# Mutating a minibinder against a Rhodovulum DUF2383 protein

The target is a DUF2383 domain-containing protein from Rhodovulum, and the sequence used may be just one domain of it. Its site is a helical surface where exposed hydrophobic side chains lie among charged and polar ones.

Target sequence: MSLPISRSTAEALEAAIQSHLLLRGRLRQAVQTGRAGISPEEASAQGGCDLDRLLGGGDLAAAARGARHVREIARSHAEFHACAGRILRLVADRRVGTAERALGVELRDISNRMIAEIEALQDELKAPTGA

Starting binder, 84 residues: MSRRIRRRVLRTIERAERKLRERRARSSRRERERQAILVRELRELARRPLTLEVWEEMVRVLSELVKKFPEVTKEVREIHRLIS

A model of the two together, with the target as the first chain:
């Protein structure tokens, strides 16, 4: 009975998409207002993130049909949190124009790549296997 | 929220609403009432300036929509992406 793990994994991946969009929206508000509800250290920290736990626990590797999507998710996820922390440091330093560019170009590109790879893995988990 | 983004959000809400109506024969009355409330709330919020309070409420409604009606997951994801 391995299918409950793959359904649970697909649901956890959707929650991960939503939580990172939530963080992206909070970063936008911080850039627009100059006030952040989280610290740069908190935003950069992967270890408190549910997606980091999924990546480290092996469930994605066990459910995936190859390592490509999982590797790309892991890489873009690390890039996301590094960029998020950098954006909040720029806001704290009052470097608004630089923060706006990092958010609107760099973070947007990173998050779109990460979400696309998560979506691809979700689709793979829903597809029937021929074997 | 720019007028272009608001237009896309409202169109995506409309697509979600159509998907929910198409499942009608399989839905209980309670489910139909709940989906109508959530869609109305989301549409009303989408017409307001995108303040932090409005954004947080939109995210709450989107989260409930995808939880209760997984068939609109793609629409919910697109809206969340557009407002974030």
């Amino acid at each position: 009975m391995s299918l409950p793990i793959s359904r649970s994994t697909a649901e956890a991946l959707e929650a991960a998409i939503q939580s990172h969009l939530l963080l992206r929206g909070r970063l936008r508000q911080a850039v627009q207002t100059g006030r952040a509800g989280i610290s740069p250290e908190e935003a950069s920290a992967q270890g408190g993130c549910d997606l980091d736990r999924l990546l480290g626990g092996g469930d994605l590797a066990a459910a995936a049909r190859g390592a490509r999507h999982v590797r790309e998710i892991a890489r873009s996820h690390a890039e996301f949190h590094a960029c998020a922390g950098r954006i909040l440091r720029l806001v704290a330093d009052r470097r608004v124009g630089t923060a706006e560019r990092a958010l609107g170009v760099e973070l947007r590109d990173i998050s779109n790549r990460m979400i696309a790879e998560i979506e691809a893995l979700q689709d793979e988990l829903k597809a029937p296997t021929g074997a | 929220m720019s007028r272009r983004i608001r237009r896309r959000v409202l169109r995506t809400i409309e697509r979600a609403e159509r998907k929910l109506r198409e499942r009608r024969a399989r839905s209980s009355r309670r489910e139909r009432e709940r989906q109508a409330i959530l869609v109305r709330e989301l549409r009303e919020l989408a017409r307001r300036p995108l303040t932090l309070e409005v954004w947080e409420e939109m995210v709450r409604v989107l989260s409930e929509l995808v939880k209760k009606f997984p068939e609109v997951t793609k629409e919910v994801r697109e809206i969340h992406r557009l407002i974030s």

The binder's third and fourth helices faced the target's Glu14 to Gln29 stretch, along with its Glu119 and Gln122. Each trial mutated the best design so far, called the parent, and was compared with it. All structures and changes in binding described here were computed, and none was measured.

## Helix 4 and the loop before helix 3

Trial 1 was R77Y. The binder's Arg77 had formed salt bridges with the target's Glu14 and Glu119, packed against Ile17 and Glu119, and hydrogen-bonded to Gln122. The modelled interface deteriorated sharply. Tyr77 only rested against Glu14 and Gln18, and helix 3 lost its contacts with the target's Arg26. A neutral ring probably could not replace a positive charge between two carboxylates.

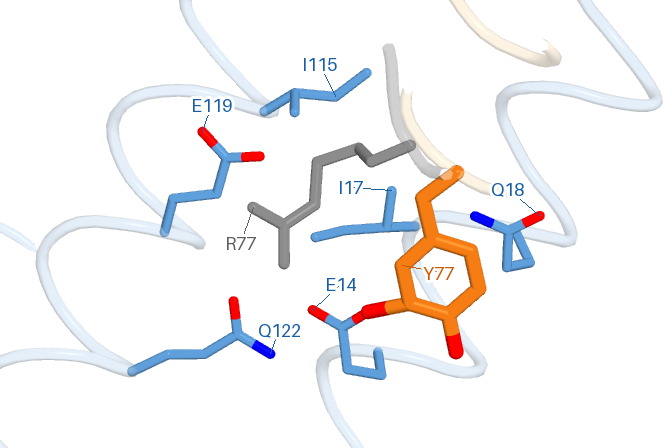
R77Y near the target's Glu14, Ile17, Gln18, Glu119 and Gln122, with the old side chain gray, the new one orange and target residues blue. The close-ups each come from a single predicted structure, whose polar contacts are dashed; a bond that most other predictions lack is treated as absent in the text.

Trial 2, L50H, changed a loop leucine with no steady target contact. The result was a predicted loss. His50 merely grazed the target's Arg28, which does little to explain it.

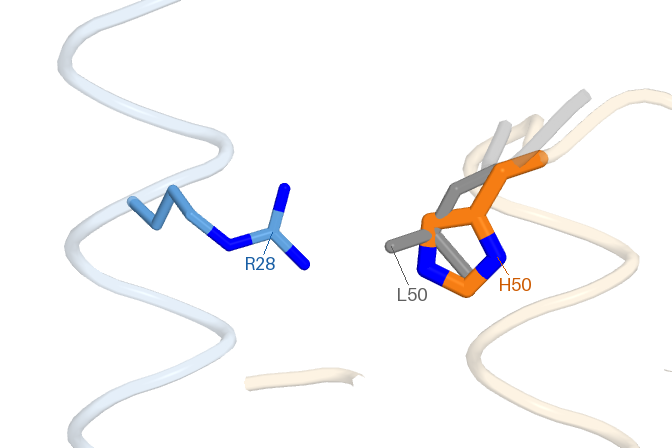
L50H beside the target's Arg28.

## The contacts around the target's Leu22 and Arg26

In trial 3, W55Y replaced a tryptophan that lay against the target's Leu22, Gly25 and Arg26. Predicted binding was about the same, so the parent stayed. Tyr55 kept Leu22 and Gly25, left Arg26 and hydrogen-bonded to the backbone of Leu21. The binder's Leu50, Val59 and Ser84 picked up contacts, while its Arg81 came off Leu21. A single ring was apparently enough here.

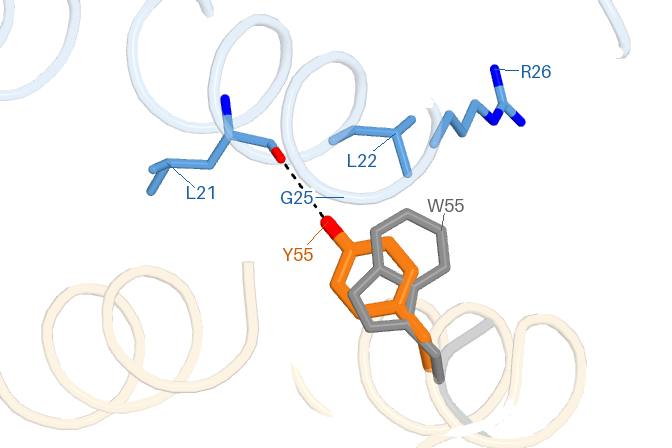
W55Y with the target's Leu21, Leu22, Gly25 and Arg26.

Trial 4 tested E56I, at a glutamate that formed a salt bridge with the target's Arg26. This variant was far less likely to bind, by the model, and could not be placed with confidence. A branched hydrocarbon plausibly made an unsuitable neighbor for arginine's charged tip.

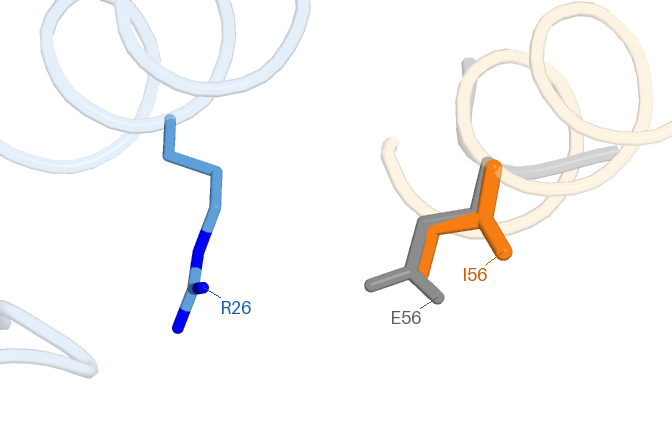
E56I opposite the target's Arg26.

Trial 5 swapped the same Arg26 partner for an aromatic residue, E56F. A large predicted loss followed, again without a reliable binding geometry. Rings can stack on arginine, but nothing suggested that this one did.

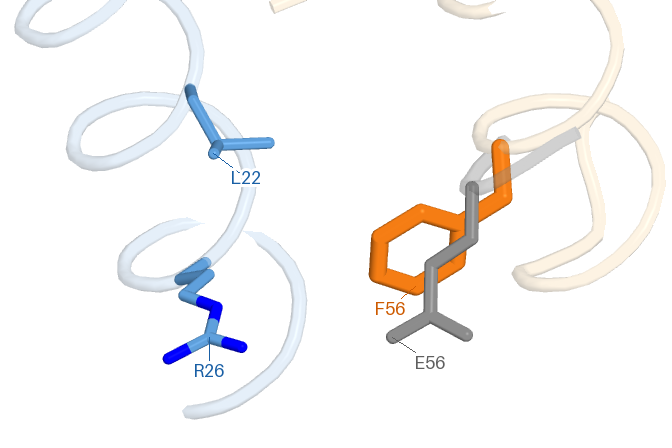
E56F with the target's Leu22 and Arg26.

Trial 6 was H80F, on helix 4, where the histidine hydrogen-bonded to the target's Gln18 and packed against Gln18, Leu21 and Leu22. The mutant was a poorer predicted binder. Phe80 retained only Leu21, and the binder's Glu56 lost its salt bridge. Histidine probably suited this mixed patch because its ring can both pack and hydrogen-bond.

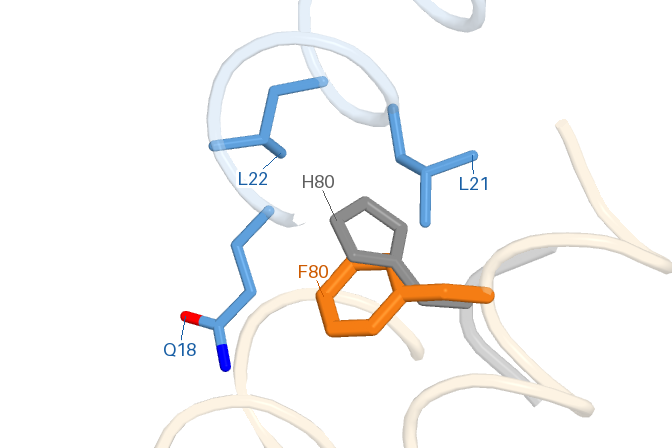
H80F against the target's Gln18, Leu21 and Leu22.

Trial 7, E56Q, turned the carboxylate paired with the target's Arg26 into an amide. The modelled interface was essentially unchanged, and the glutamate was retained. Gln56 made no steady contact, so the salt bridge itself seemed dispensable. Isoleucine and phenylalanine had perhaps suffered from their shape or hydrophobicity more than from the missing charge.

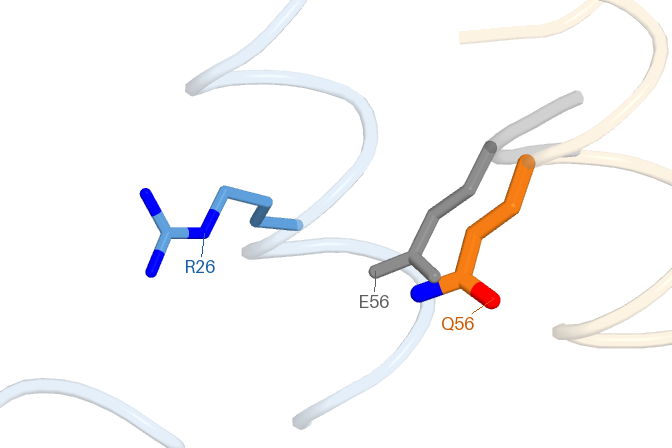
E56Q opposite the target's Arg26.

## Helix 4 and the target's acidic patch

Trial 8 made R77Q, removing the arginine that bridged the target's Glu14 and Glu119. The predicted loss was severe, and no trustworthy pose emerged. Glutamine is polar but shorter and uncharged, so it probably could not hold both acids.

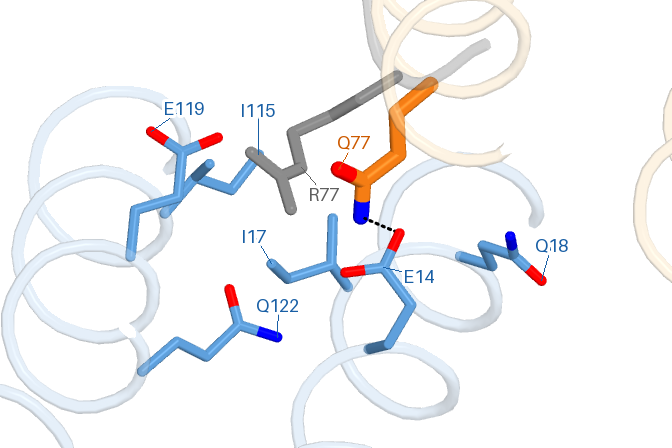
R77Q among the target's Glu14, Ile17, Gln18, Glu119 and Gln122.

One helical turn along, trial 9 tested R81T. The binder's Arg81 had packed on the target's Leu21 and used its backbone to hydrogen-bond to Arg24. The model registered neither a real gain nor a loss, and the parent stayed. Thr81 only brushed those residues, suggesting that this arginine contributed much less than Arg77.

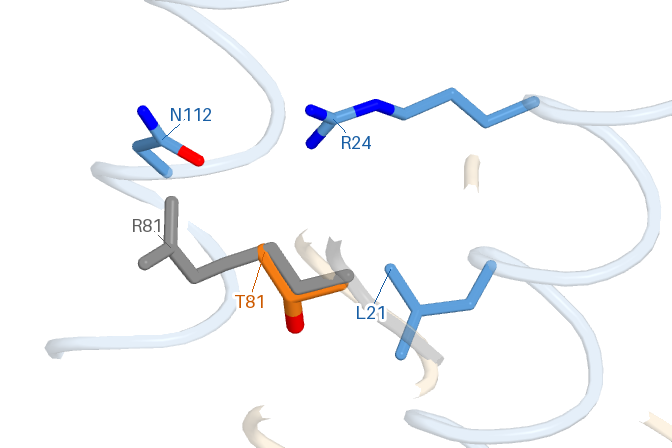
R81T near the target's Leu21, Arg24 and Asn112.

Trial 10 combined L50Q, E56D and R77K. In the parent, Leu50 had no steady partner, Glu56 paired with the target's Arg26, and Arg77 with Glu14 and Glu119. The triple mutant was a much poorer predicted binder, with no dependable placement. Both charges were preserved on shorter side chains, so reach may have mattered, but no single mutation could be blamed.

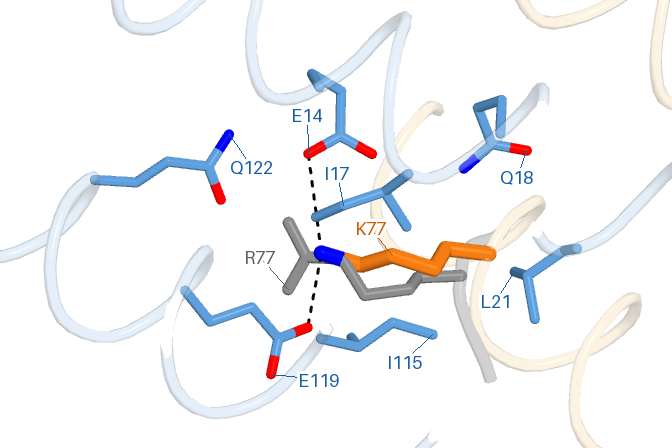
R77K with the target's Glu14, Ile17, Glu119 and Gln122.

## The start of helix 3

Trial 11, W55F, returned to the tryptophan lying on the target's Leu22, Gly25 and Arg26. The modelled interface improved, and this design became the parent. Phe55 packed on Leu22 and Gly25. The binder's Leu50 backbone hydrogen-bonded to Gln29, its Val59 reached Leu22, and its His80 hydrogen-bonded to the Leu22 backbone.

A smaller ring may have let the helices settle closer. However, tyrosine had brought the same Leu50 and Val59 contacts without a predicted gain, so size alone was not the explanation. Its hydroxyl may have been costly to bury.

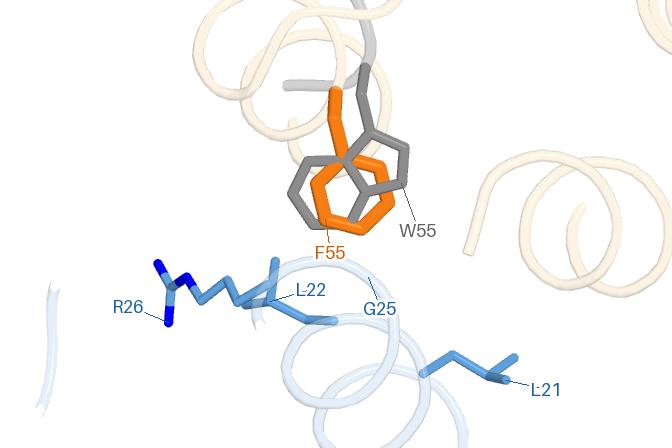
W55F with the target's Leu21, Leu22, Gly25 and Arg26.

Trial 12 introduced L52P on the new parent, at a leucine that packed against the target's Gln29. This was a better predicted binder and was carried forward along with Phe55. Pro52 still touched Gln29, and the binder's Ser84 hydrogen-bonded to the backbone of Leu21. Proline is often comfortable at the start of a helix and may have stiffened this one, though the contacts alone did not settle the reason.

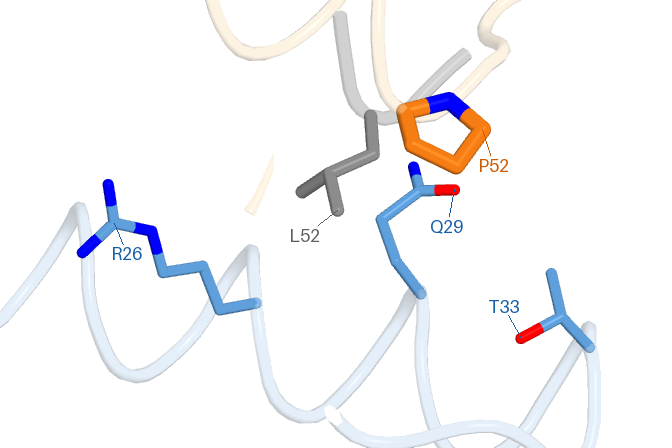
L52P near the target's Arg26, Gln29 and Thr33.

## The faces of helices 3 and 4

Trial 13 brought together V66S, T73S and H80I. Val66 and Thr73 had only skimmed the target's Glu14, whereas His80 packed on Gln18, Leu21 and Leu22 and hydrogen-bonded to Gln18 and the Leu22 backbone. The combination was less likely to bind, by the model.

Ser66 hydrogen-bonded to Gln18, Ser73 made only glancing contacts, and Ile80 kept the packing without the hydrogen bonds. The binder's Phe55 shifted from Leu22 toward Arg26 and Gln29, its Pro52 reached Thr33, and its Arg77 and Arg81 each lost a hydrogen bond. Losing histidine's polar ring was a plausible cause, given H80F, but was not isolated here.

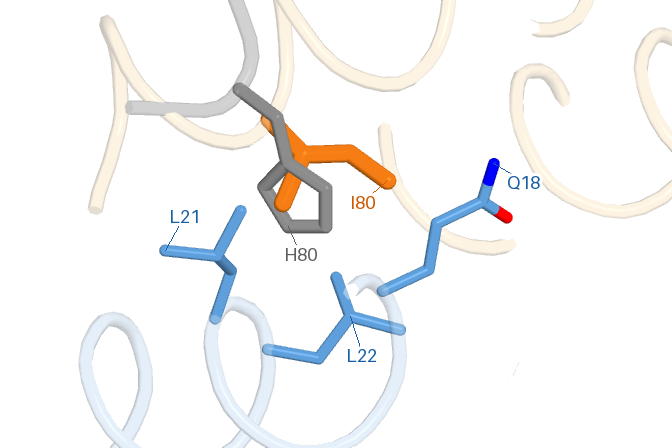
H80I against the target's Gln18, Leu21 and Leu22.

Trial 14 was S63T, at a helix 3 serine without a steady target contact. Predicted binding held level, and the serine stayed. Thr63 found no partner either, so the extra methyl group probably had little to act on.

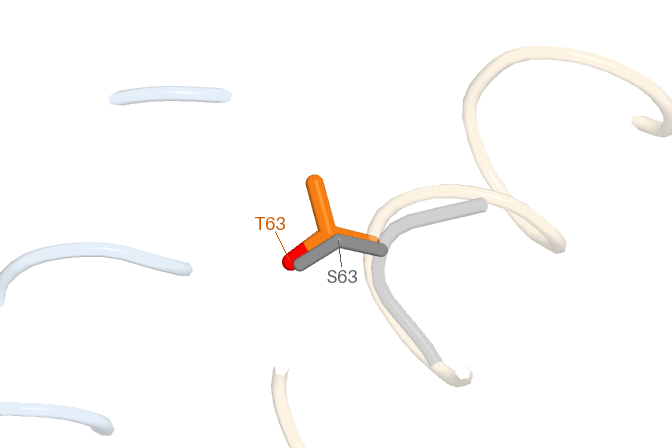
S63T, with no target residue close enough to be drawn.

Trial 15 combined F55Q, E56I and H80F. The old residues had respectively covered the target's Leu22 and Gly25, paired with Arg26, and engaged Gln18, Leu21 and Leu22. The modelled interface deteriorated greatly, leaving the binder's position uncertain. E56I and H80F had each been predicted losses alone, so this said little about Gln55.

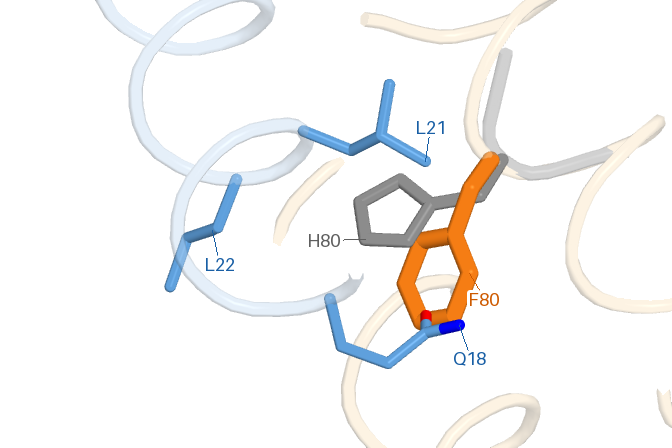
H80F with the target's Gln18, Leu21 and Leu22, the variant laid onto the earlier design's pose.

In trial 16, E56N put a short amide in place of the glutamate paired with the target's Arg26. It produced a large predicted loss. Asn56 scarcely reached Arg26. Because glutamine had been tolerated without that contact, albeit in an earlier parent, the cause may have been asparagine's shorter chain or its weaker preference for helices.

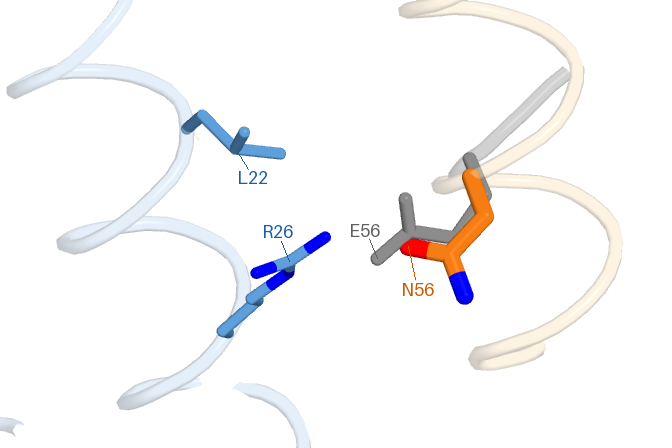
E56N with the target's Leu22 and Arg26.

Trial 17 made I37E, V66S and R81I. Ile37, on helix 2, had no steady target contact, and Val66 grazed the target's Glu14. In this parent, Arg81 formed a salt bridge with Glu119 and hydrogen-bonded through its backbone to Arg24. Together the mutations gave a predicted gain, and all three were kept.

Glu37 stayed out of the interface, Ser66 hydrogen-bonded to Gln18, and Ile81 packed on Leu21 while keeping the backbone bond. The binder's His80 gave up its hydrogen bond to Gln18, and its Arg77 stopped packing on Glu119 but kept the salt bridge. Hydrophobic cover for Leu21 and a new partner for Gln18 may both have helped. None of the three was tested alone, and V66S had also been part of trial 13's predicted loss.

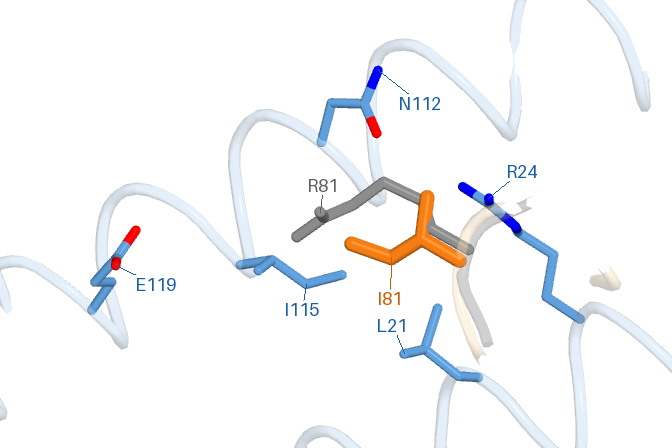
R81I near the target's Leu21, Arg24, Ile115 and Glu119.

## What the target wants from a binder

The best design came from trial 17 and carried I37E, L52P, W55F, V66S and R81I. It was a far better predicted binder than the start, with a confidently modelled interface.

Final binder: MSRRIRRRVLRTIERAERKLRERRARSSRRERERQAELVRELRELARRPLTPEVFEEMVRVLSELSKKFPEVTKEVREIHILIS

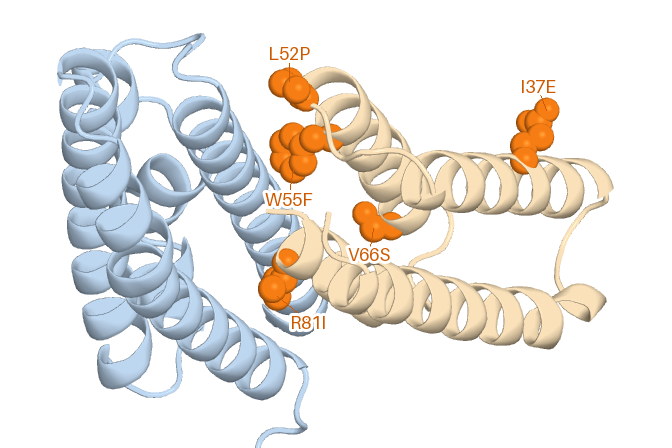
The final complex, with the target pale blue, the binder pale orange and the side chains that differ from the start as orange spheres.

The predictions favor a hydrophobic center with well-matched polar edges. Over the target's Leu22 and Gly25, they prefer phenylalanine at binder position 55 to tryptophan or tyrosine, with Val59 alongside and Pro52 against Gln29. They favor arginine at 77 to span the target's Glu14 and Glu119, and histidine at 80 to combine packing with hydrogen bonding. Position 56, facing the target's Arg26, appears to need a long polar side chain, either glutamate or glutamine. Ser66 at the target's Gln18 and Ile81 on its Leu21 are supported only as a package with Glu37.

By the same predictions, the substitutions to avoid are tyrosine or glutamine at 77, isoleucine, phenylalanine or asparagine at 56, phenylalanine at 80 and histidine at 50.